Mutations of a minibinder against a DUF4440 domain-containing protein

A phenylalanine on a β-strand is the most distinctive residue of this site on the DUF4440 domain-containing protein from Actinomycetes. Around it lie further strand residues and a helix bearing glutamates and a lysine. The binder is an 89-residue helical miniprotein. All structures and effects here come from comparing computed models, not from measurement.

Target sequence: MTEQMESVDLALEAGQLPGVFARAYNSGSSTAVERLFDQEAIFIAEPGFALSGTELSRSVEETVAKGVPLTATPRHTYVTGDIALLIVDWAMDGTGRDGTPVKVHGTSTDVARRGPDGVWRYLIDSPNGTA

Starting binder: MRELTPEQRRRLERVLRRKARSLTPEQRREMRRFLREFGRREAERMRRTGRPTPKANRIMAEMANLAGFNPDFLQFTAPYLPDYAYAFD

Predicted starting complex, target first:
Amino acid sequence: MTEQMESVDLALEAGQLPGVFARAYNSGSSTAVERLFDQEAIFIAEPGFALSGTELSRSVEETVAKGVPLTATPRHTYVTGDIALLIVDWAMDGTGRDGTPVKVHGTSTDVARRGPDGVWRYLIDSPNGTA
Amino acid sequence: MRELTPEQRRRLERVLRRKARSLTPEQRREMRRFLREFGRREAERMRRTGRPTPKANRIMAEMANLAGFNPDFLQFTAPYLPDYAYAFD
């Protein structure tokens, strides 16, 4: 067990989740990133194209492995009870492990849910939800 | 790796056509070139091994940069994309 993964990579407030996600993503740990998804999570890779379960896990593993730096800047956080709506401006800008430059950006519209352990996780991750 | 269901094929086509409508004719031409270069052989290799080759990764990054595709979408759909080059006609 590494203290850094346990102490740094969890969101106790909904507004922290995008930052926690970006740090986990940039650390190169797909396990850290996968932990930030609710067990019932869906990932809307593009409008009309959702991944869940094993497909979501595989997508995370492969994308994290490419190693393109991610920034995430929270724009709005709206919380009611154990549910939050997050509007986040993100960018992938840099060179992956294979040396290929990538520069893309978007604005996500995400739903997070607080679990019984008090930790907020993505329930609906929609990175291009304003498209 | 499995064949897409009819619903998944319809959804994939809709996503690609929507993206194509946001591109200039020159950008659509470049996208078709990337999809031809990616080719059926590379797509089959990805389906079999589950891992992109360095060539596949470069082409996917070029498509993401050109059209603004989410990299996760490209990673998941890449094995099927060569069959949809017509969406960028």

In the starting model, Phe73, Phe76 and Thr77 of binder helix 5 gather around that phenylalanine, target Phe49. Binder helix 4 runs along target Thr100 to Lys103, and helix 1 reaches target Glu46 and Pro47. Every mutation is in the binder, and each mutant is made from and compared with the parent, the best design up to that point.

Arg18 in helix 1 rests on target Pro47, while Phe73 lies against target Ala45, Glu46 and Phe49. Consider Arg18Lys with Phe73Arg, a pair predicted to worsen binding greatly. The mutant cannot be placed reliably on the target and is dropped. Putting a charge where an aromatic ring packed is a plausible cause, but the two mutations are not separated.

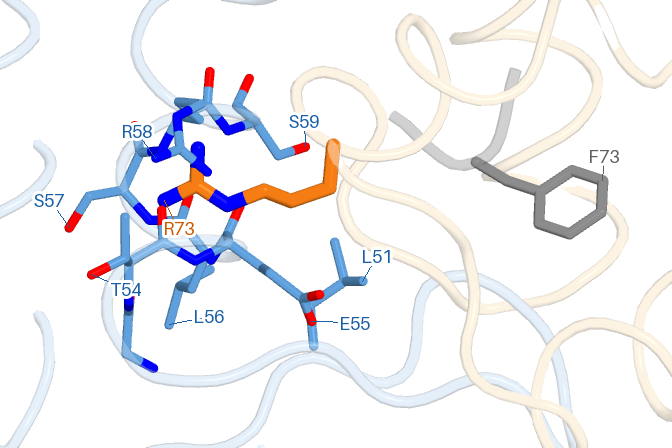
Phe73Arg laid onto the parent's pose near target Leu51, Glu55 and Arg58, with the old side chain gray, the new one orange and target residues blue. In every panel, a dashed line is a polar contact in that particular model; the text follows the consensus of the predictions, so the two can differ.

Asn65Val removes a helix 4 amide that hydrogen-bonds to the backbone of target Pro101 and Lys103 and leans on Val102. Relative to the parent, it is likely neutral for predicted binding, and it is not kept. The valine only grazes target Lys103 and Val104, and binder Ala61 leaves target Thr100. New contacts may compensate: binder Gln8 and Asn57 hydrogen-bond to target Glu55 and Asp98, respectively, and binder Val15 meets target Gly48.

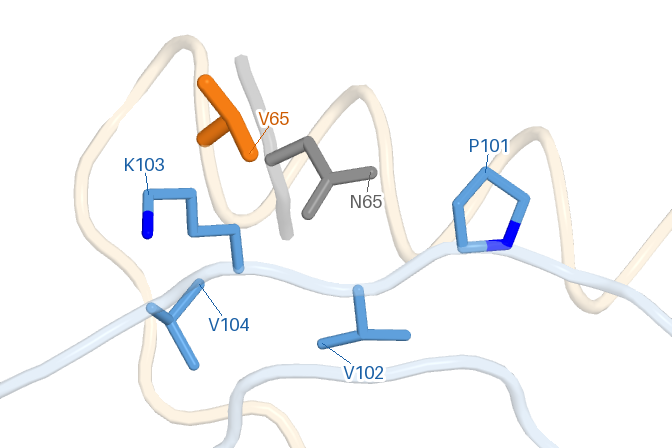
Asn65Val beside target Pro101, Val102, Lys103 and Val104.

Arg51Lys changes a loop residue that brushes target Glu62, and the accompanying Phe73Tyr adds a hydroxyl to the ring lying on target Ala45, Glu46 and Phe49. This mutant is predicted to bind far less strongly. No dependable complex emerges, and the parent stays. The hydroxyl may lack room or a polar partner, although a contribution from Arg51Lys cannot be excluded.

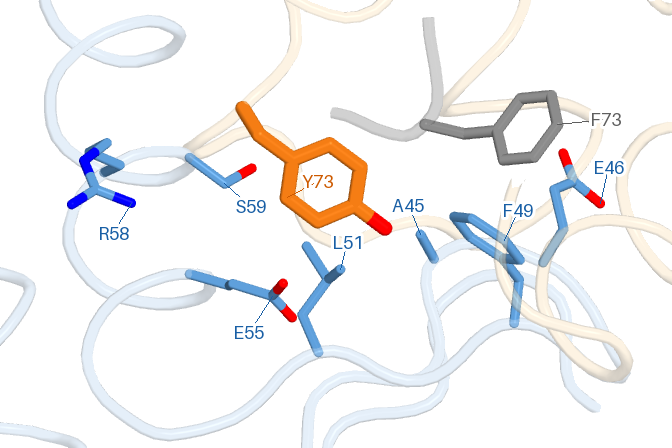
Phe73Tyr laid onto the parent's pose, with target Ala45, Glu46, Phe49 and Leu51.

Asp72Ala trims a helix 5 residue that sits against target Phe43 and Thr63 and hydrogen-bonds to the latter. Predicted binding after this mutation is improved, and the mutant becomes the parent. The alanine keeps only the contact with target Phe43. Burying a carboxylate beside an aromatic ring probably costs more in lost hydration than the hydrogen bond repays.

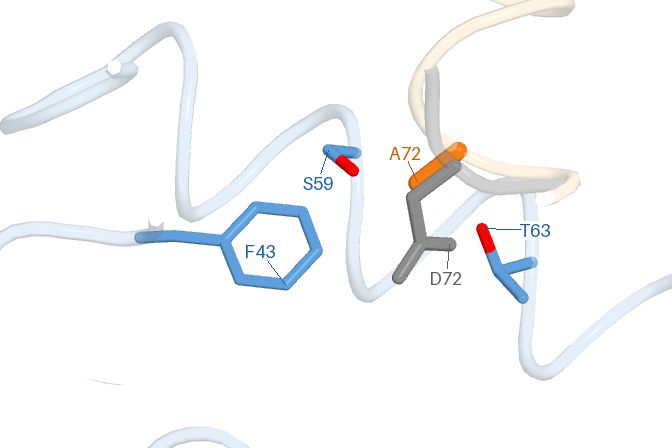
Asp72Ala with target Phe43, Ser59 and Thr63.

Phe73Ile puts a branched aliphatic side chain in place of the ring on target Ala45, Glu46 and Phe49. Our model suggests that it severely hinders recognition of the target. The binder finds no convincing position, and the mutation is discarded. Because this change comes alone, it implies that hydrophobicity is not enough here, and that the reach or flat shape of the ring matters.

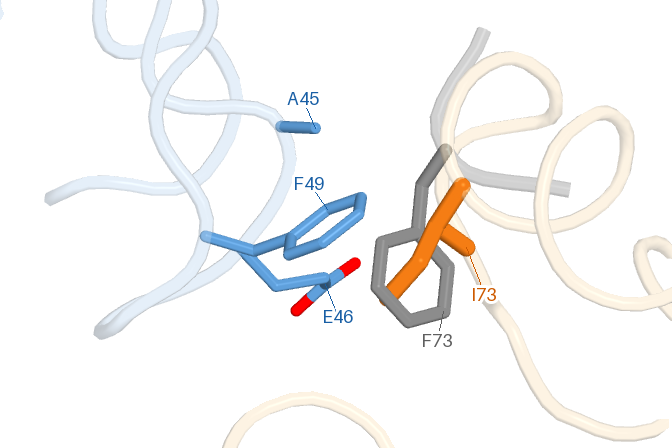
Phe73Ile with target Ala45, Glu46 and Phe49.

Ala61 in helix 4 touches target Thr100, and Phe76 covers target Phe49, Leu51 and Glu55. Consider Ala61Tyr with Phe76Thr, which together worsen modelled binding and are not retained. The tyrosine reaches target Lys66, Val68 and Val102, the threonine keeps only target Leu51, and binder Gln75 gains a hydrogen bond to target Thr63. New contacts thus need not make a better interface, though neither mutation can be blamed alone.

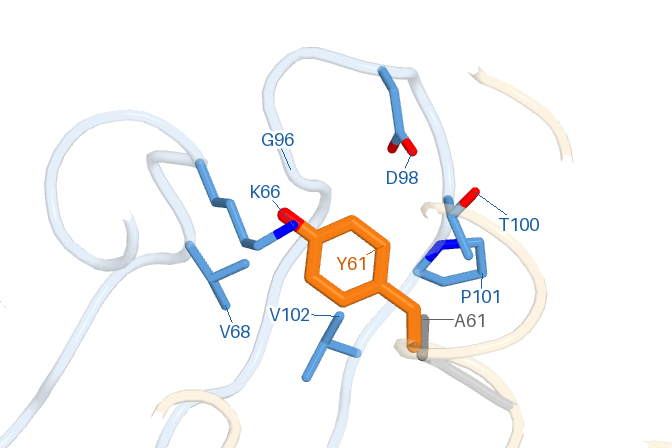
Ala61Tyr among target Lys66, Val68, Thr100 and Val102.

Phe76Leu replaces the same ring over target Phe49, Leu51 and Glu55, this time on its own. It is expected to be detrimental to binding relative to the parent, which is kept. The leucine still meets target Phe49 and Leu51 but no longer Glu55. Its branched shape may fit this surface less comfortably than a flat ring.

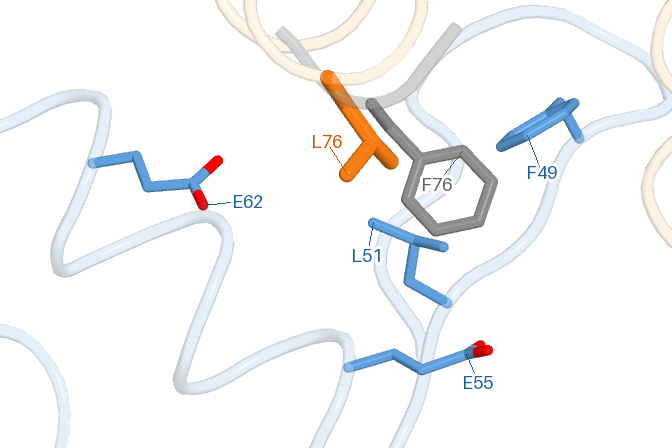
Phe76Leu with target Phe49, Leu51, Glu55 and Glu62.

Phe69Ala removes a ring that rests on target Glu46 from the loop before binder helix 5. By the prediction, this mutant binds much less strongly, so it is set aside. The alanine only skims target Val104, and binder Val15 also loses its contact with target Glu46. The ring may help hold both the loop and helix 1 against the target.

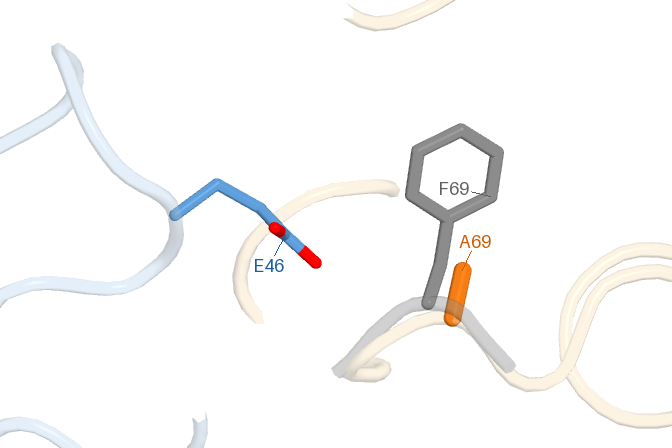
Phe69Ala beside target Glu46.

Arg58Met and Ala61Ile both alter helix 4 near target Thr100, which the arginine brushes and the alanine contacts more fully. Computed binding after the pair is sharply reduced. No well-defined complex remains, and neither is carried forward. A β-branched isoleucine could crowd the target or strain the helix, but the lost arginine could equally be responsible.

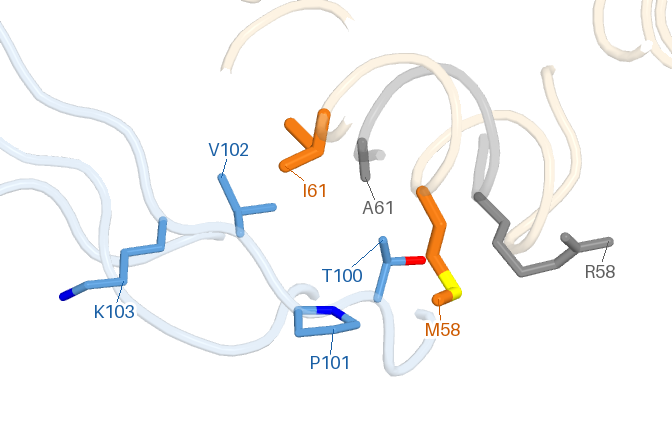
Ala61Ile and Arg58Met near target Thr100, Pro101, Val102 and Lys103.

Phe76Ala cuts the side chain covering target Phe49, Leu51 and Glu55 back to a methyl group. Our model suggests that this does not appreciably affect recognition, and the parent stays. The alanine has no lasting contact with the target, so the ring appears dispensable despite its packing. The penalty for leucine is therefore more plausibly one of awkward fit than of lost contact.

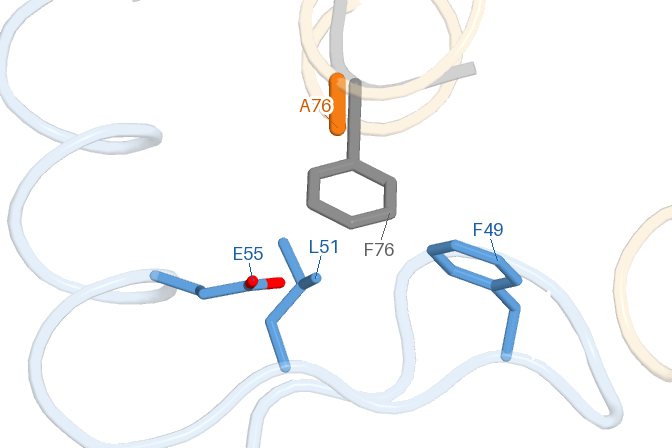
Phe76Ala with target Phe49, Leu51 and Glu55.

Phe73 remains seated on target Ala45, Glu46 and Phe49 in the parent. Consider Phe73Val, which is predicted to worsen binding greatly. As with isoleucine, no trustworthy placement results, and the mutant is dropped. A short β-branched side chain probably cannot fill the space that the ring occupies.

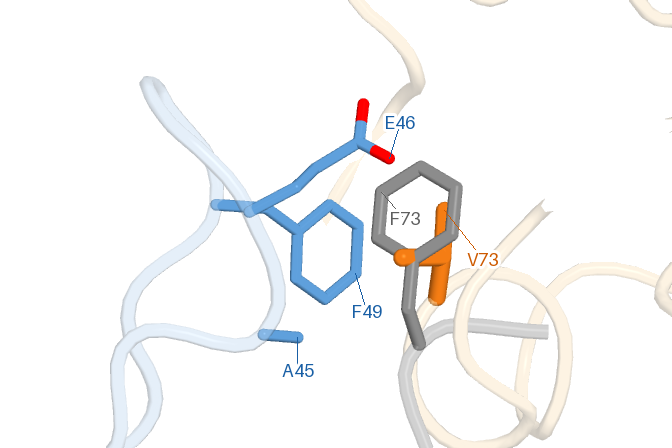
Phe73Val with target Ala45, Glu46 and Phe49.

Gln75Leu changes a helix 5 residue that lies against target Glu62 and hydrogen-bonds to both it and Lys66. Relative to the parent, it is likely detrimental to modelled binding and is not adopted. The leucine contacts target Glu62 and Thr63, but its side chain cannot form hydrogen bonds. This charged face of the target helix seems to prefer a polar partner.

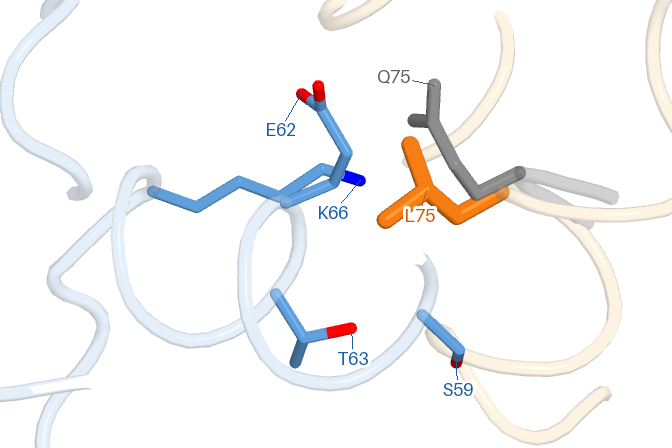
Gln75Leu with target Ser59, Glu62, Thr63 and Lys66.

Gln8Arg lengthens a helix 1 residue that only just reaches target Phe49 and Glu55. The mutant is predicted to bind more strongly and becomes the parent, with Asp72Ala retained. The arginine forms a salt bridge with target Glu55 and a hydrogen bond to the backbone of target Ala50. Its length and positive charge probably turn a marginal contact into an anchor.

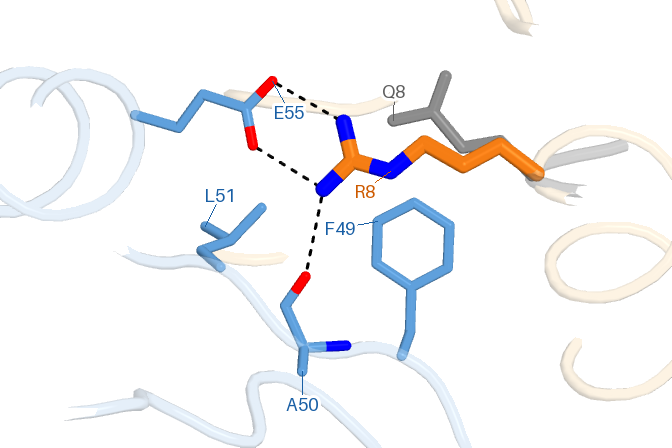
Gln8Arg with target Phe49, Ala50, Leu51 and Glu55.

Asn57Ile replaces a helix 4 amide that hydrogen-bonds to target Lys66 in this parent. Predicted binding after the mutation is greatly reduced, and the asparagine stays. The isoleucine loses that bond and rests against target Asp98. A nonpolar group is presumably a poor match for these charged residues, which need water or hydrogen-bonding partners.

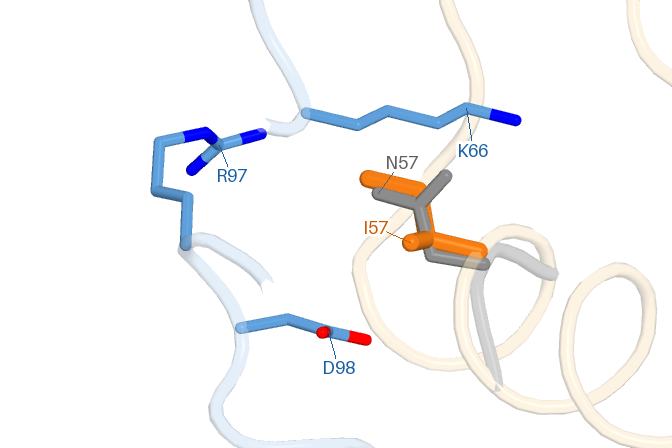
Asn57Ile with target Lys66, Arg97 and Asp98.

Phe76Ala recurs in the parent carrying Arg8, where the ring still covers target Phe49, Leu51 and Glu55. Our model suggests that recognition is again about unchanged, and the mutation is not kept. The alanine now touches target Leu51, and binder Arg8 settles against target Phe49, perhaps taking over some of the ring's packing.

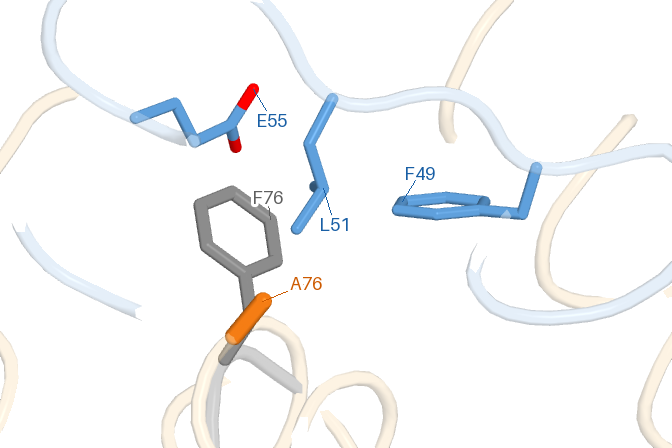
Phe76Ala shown with target Phe49, Leu51 and Glu55.

Asp89, the binder's C-terminal residue, makes no persistent contact with the target. Consider Asp89Gln, which worsens computed binding greatly. The mutant has no reliable bound arrangement and is discarded. The interface contacts do not explain this result.

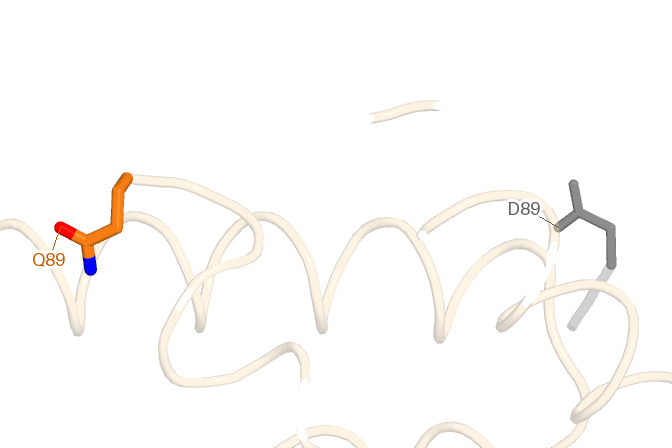
Asp89Gln laid onto the parent's pose, with no target residue near enough to draw.

Gln75Asp places a carboxylate where the glutamine leans on target Glu62 and hydrogen-bonds to target Lys66. It is expected to be neutral for binding, and the parent stands. The aspartate forms a salt bridge with that lysine, while binder Ala61 loses touch with target Thr100. Taken with Gln75Leu, this suggests that a polar link to the lysine matters more than whether the link is charged.

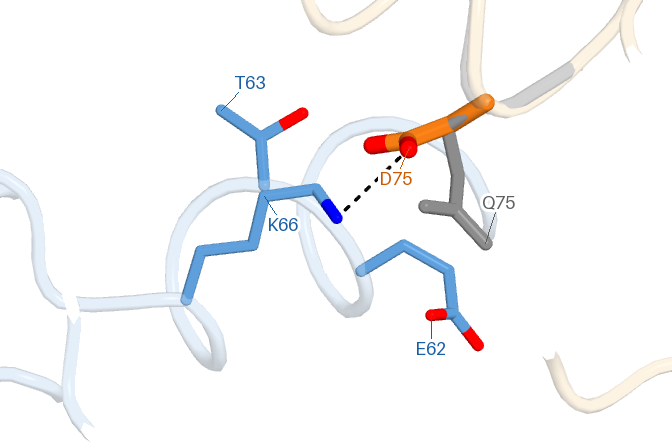
Gln75Asp with target Glu62, Thr63 and Lys66.

Leu12Ala shortens a helix 1 residue lying on target Phe49, and the accompanying Phe34Leu alters a helix 2 residue with no steady partner on the target. This mutant is predicted to bind more strongly and becomes the parent. Binder Ala12 still touches target Phe49, now joined by binder Arg8 and Arg11, and binder Asn57 gains a hydrogen bond to target Asp98. Binder Val15, Ala61 and Phe69 lose their contacts with target Gly48, Thr100 and Glu46, respectively. The smaller side chains may let helix 1 reseat around the target phenylalanine, but the credit cannot be divided between them.

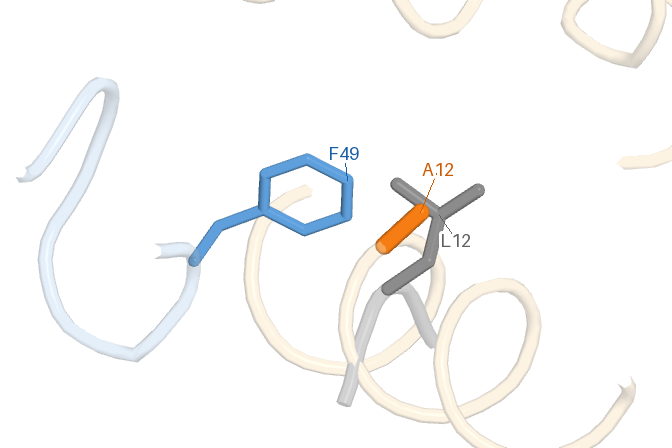
Leu12Ala beside target Phe49.

The best design overall carries Gln8Arg, Leu12Ala, Phe34Leu and Asp72Ala. It is predicted to bind far better than the starting binder, and its interface is modelled with confidence.

Final binder: MRELTPERRRRAERVLRRKARSLTPEQRREMRRLLREFGRREAERMRRTGRPTPKANRIMAEMANLAGFNPAFLQFTAPYLPDYAYAFD

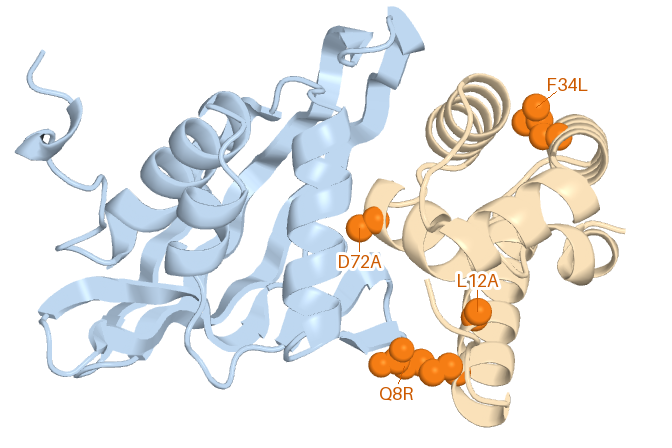
The final complex, with the target pale blue, the binder pale orange and the side chains that differ from the start as orange spheres.

The predictions favor a binder that surrounds target Phe49 with helices 1 and 5. Phenylalanine at binder position 73 is the clearest preference, since every mutant lacking it fares far worse. Phe69 is also best kept, possibly for structural support, whereas position 76 accepts phenylalanine or alanine more readily than leucine. In helix 1, arginine is favored at position 8 to pair with target Glu55, and alanine at 12 is favored in combination with leucine at 34. A small nonpolar residue at 72 suits target Phe43, next to binder Pro71, which rests on target Met92 and Val104.

Around target Lys66 the predictions favor polar side chains, namely asparagine at binder position 57 and glutamine or aspartate at 75. The hydrogen bonds from binder Asn65 to the target backbone appear replaceable. The models argue against a carboxylate at 72 and against the aliphatic residues tried at 57, 73 and 75. They also counsel caution over bulk at 61, tested only in double mutants, and over replacing binder Asp89, which seems to matter despite making no steady contact with the target.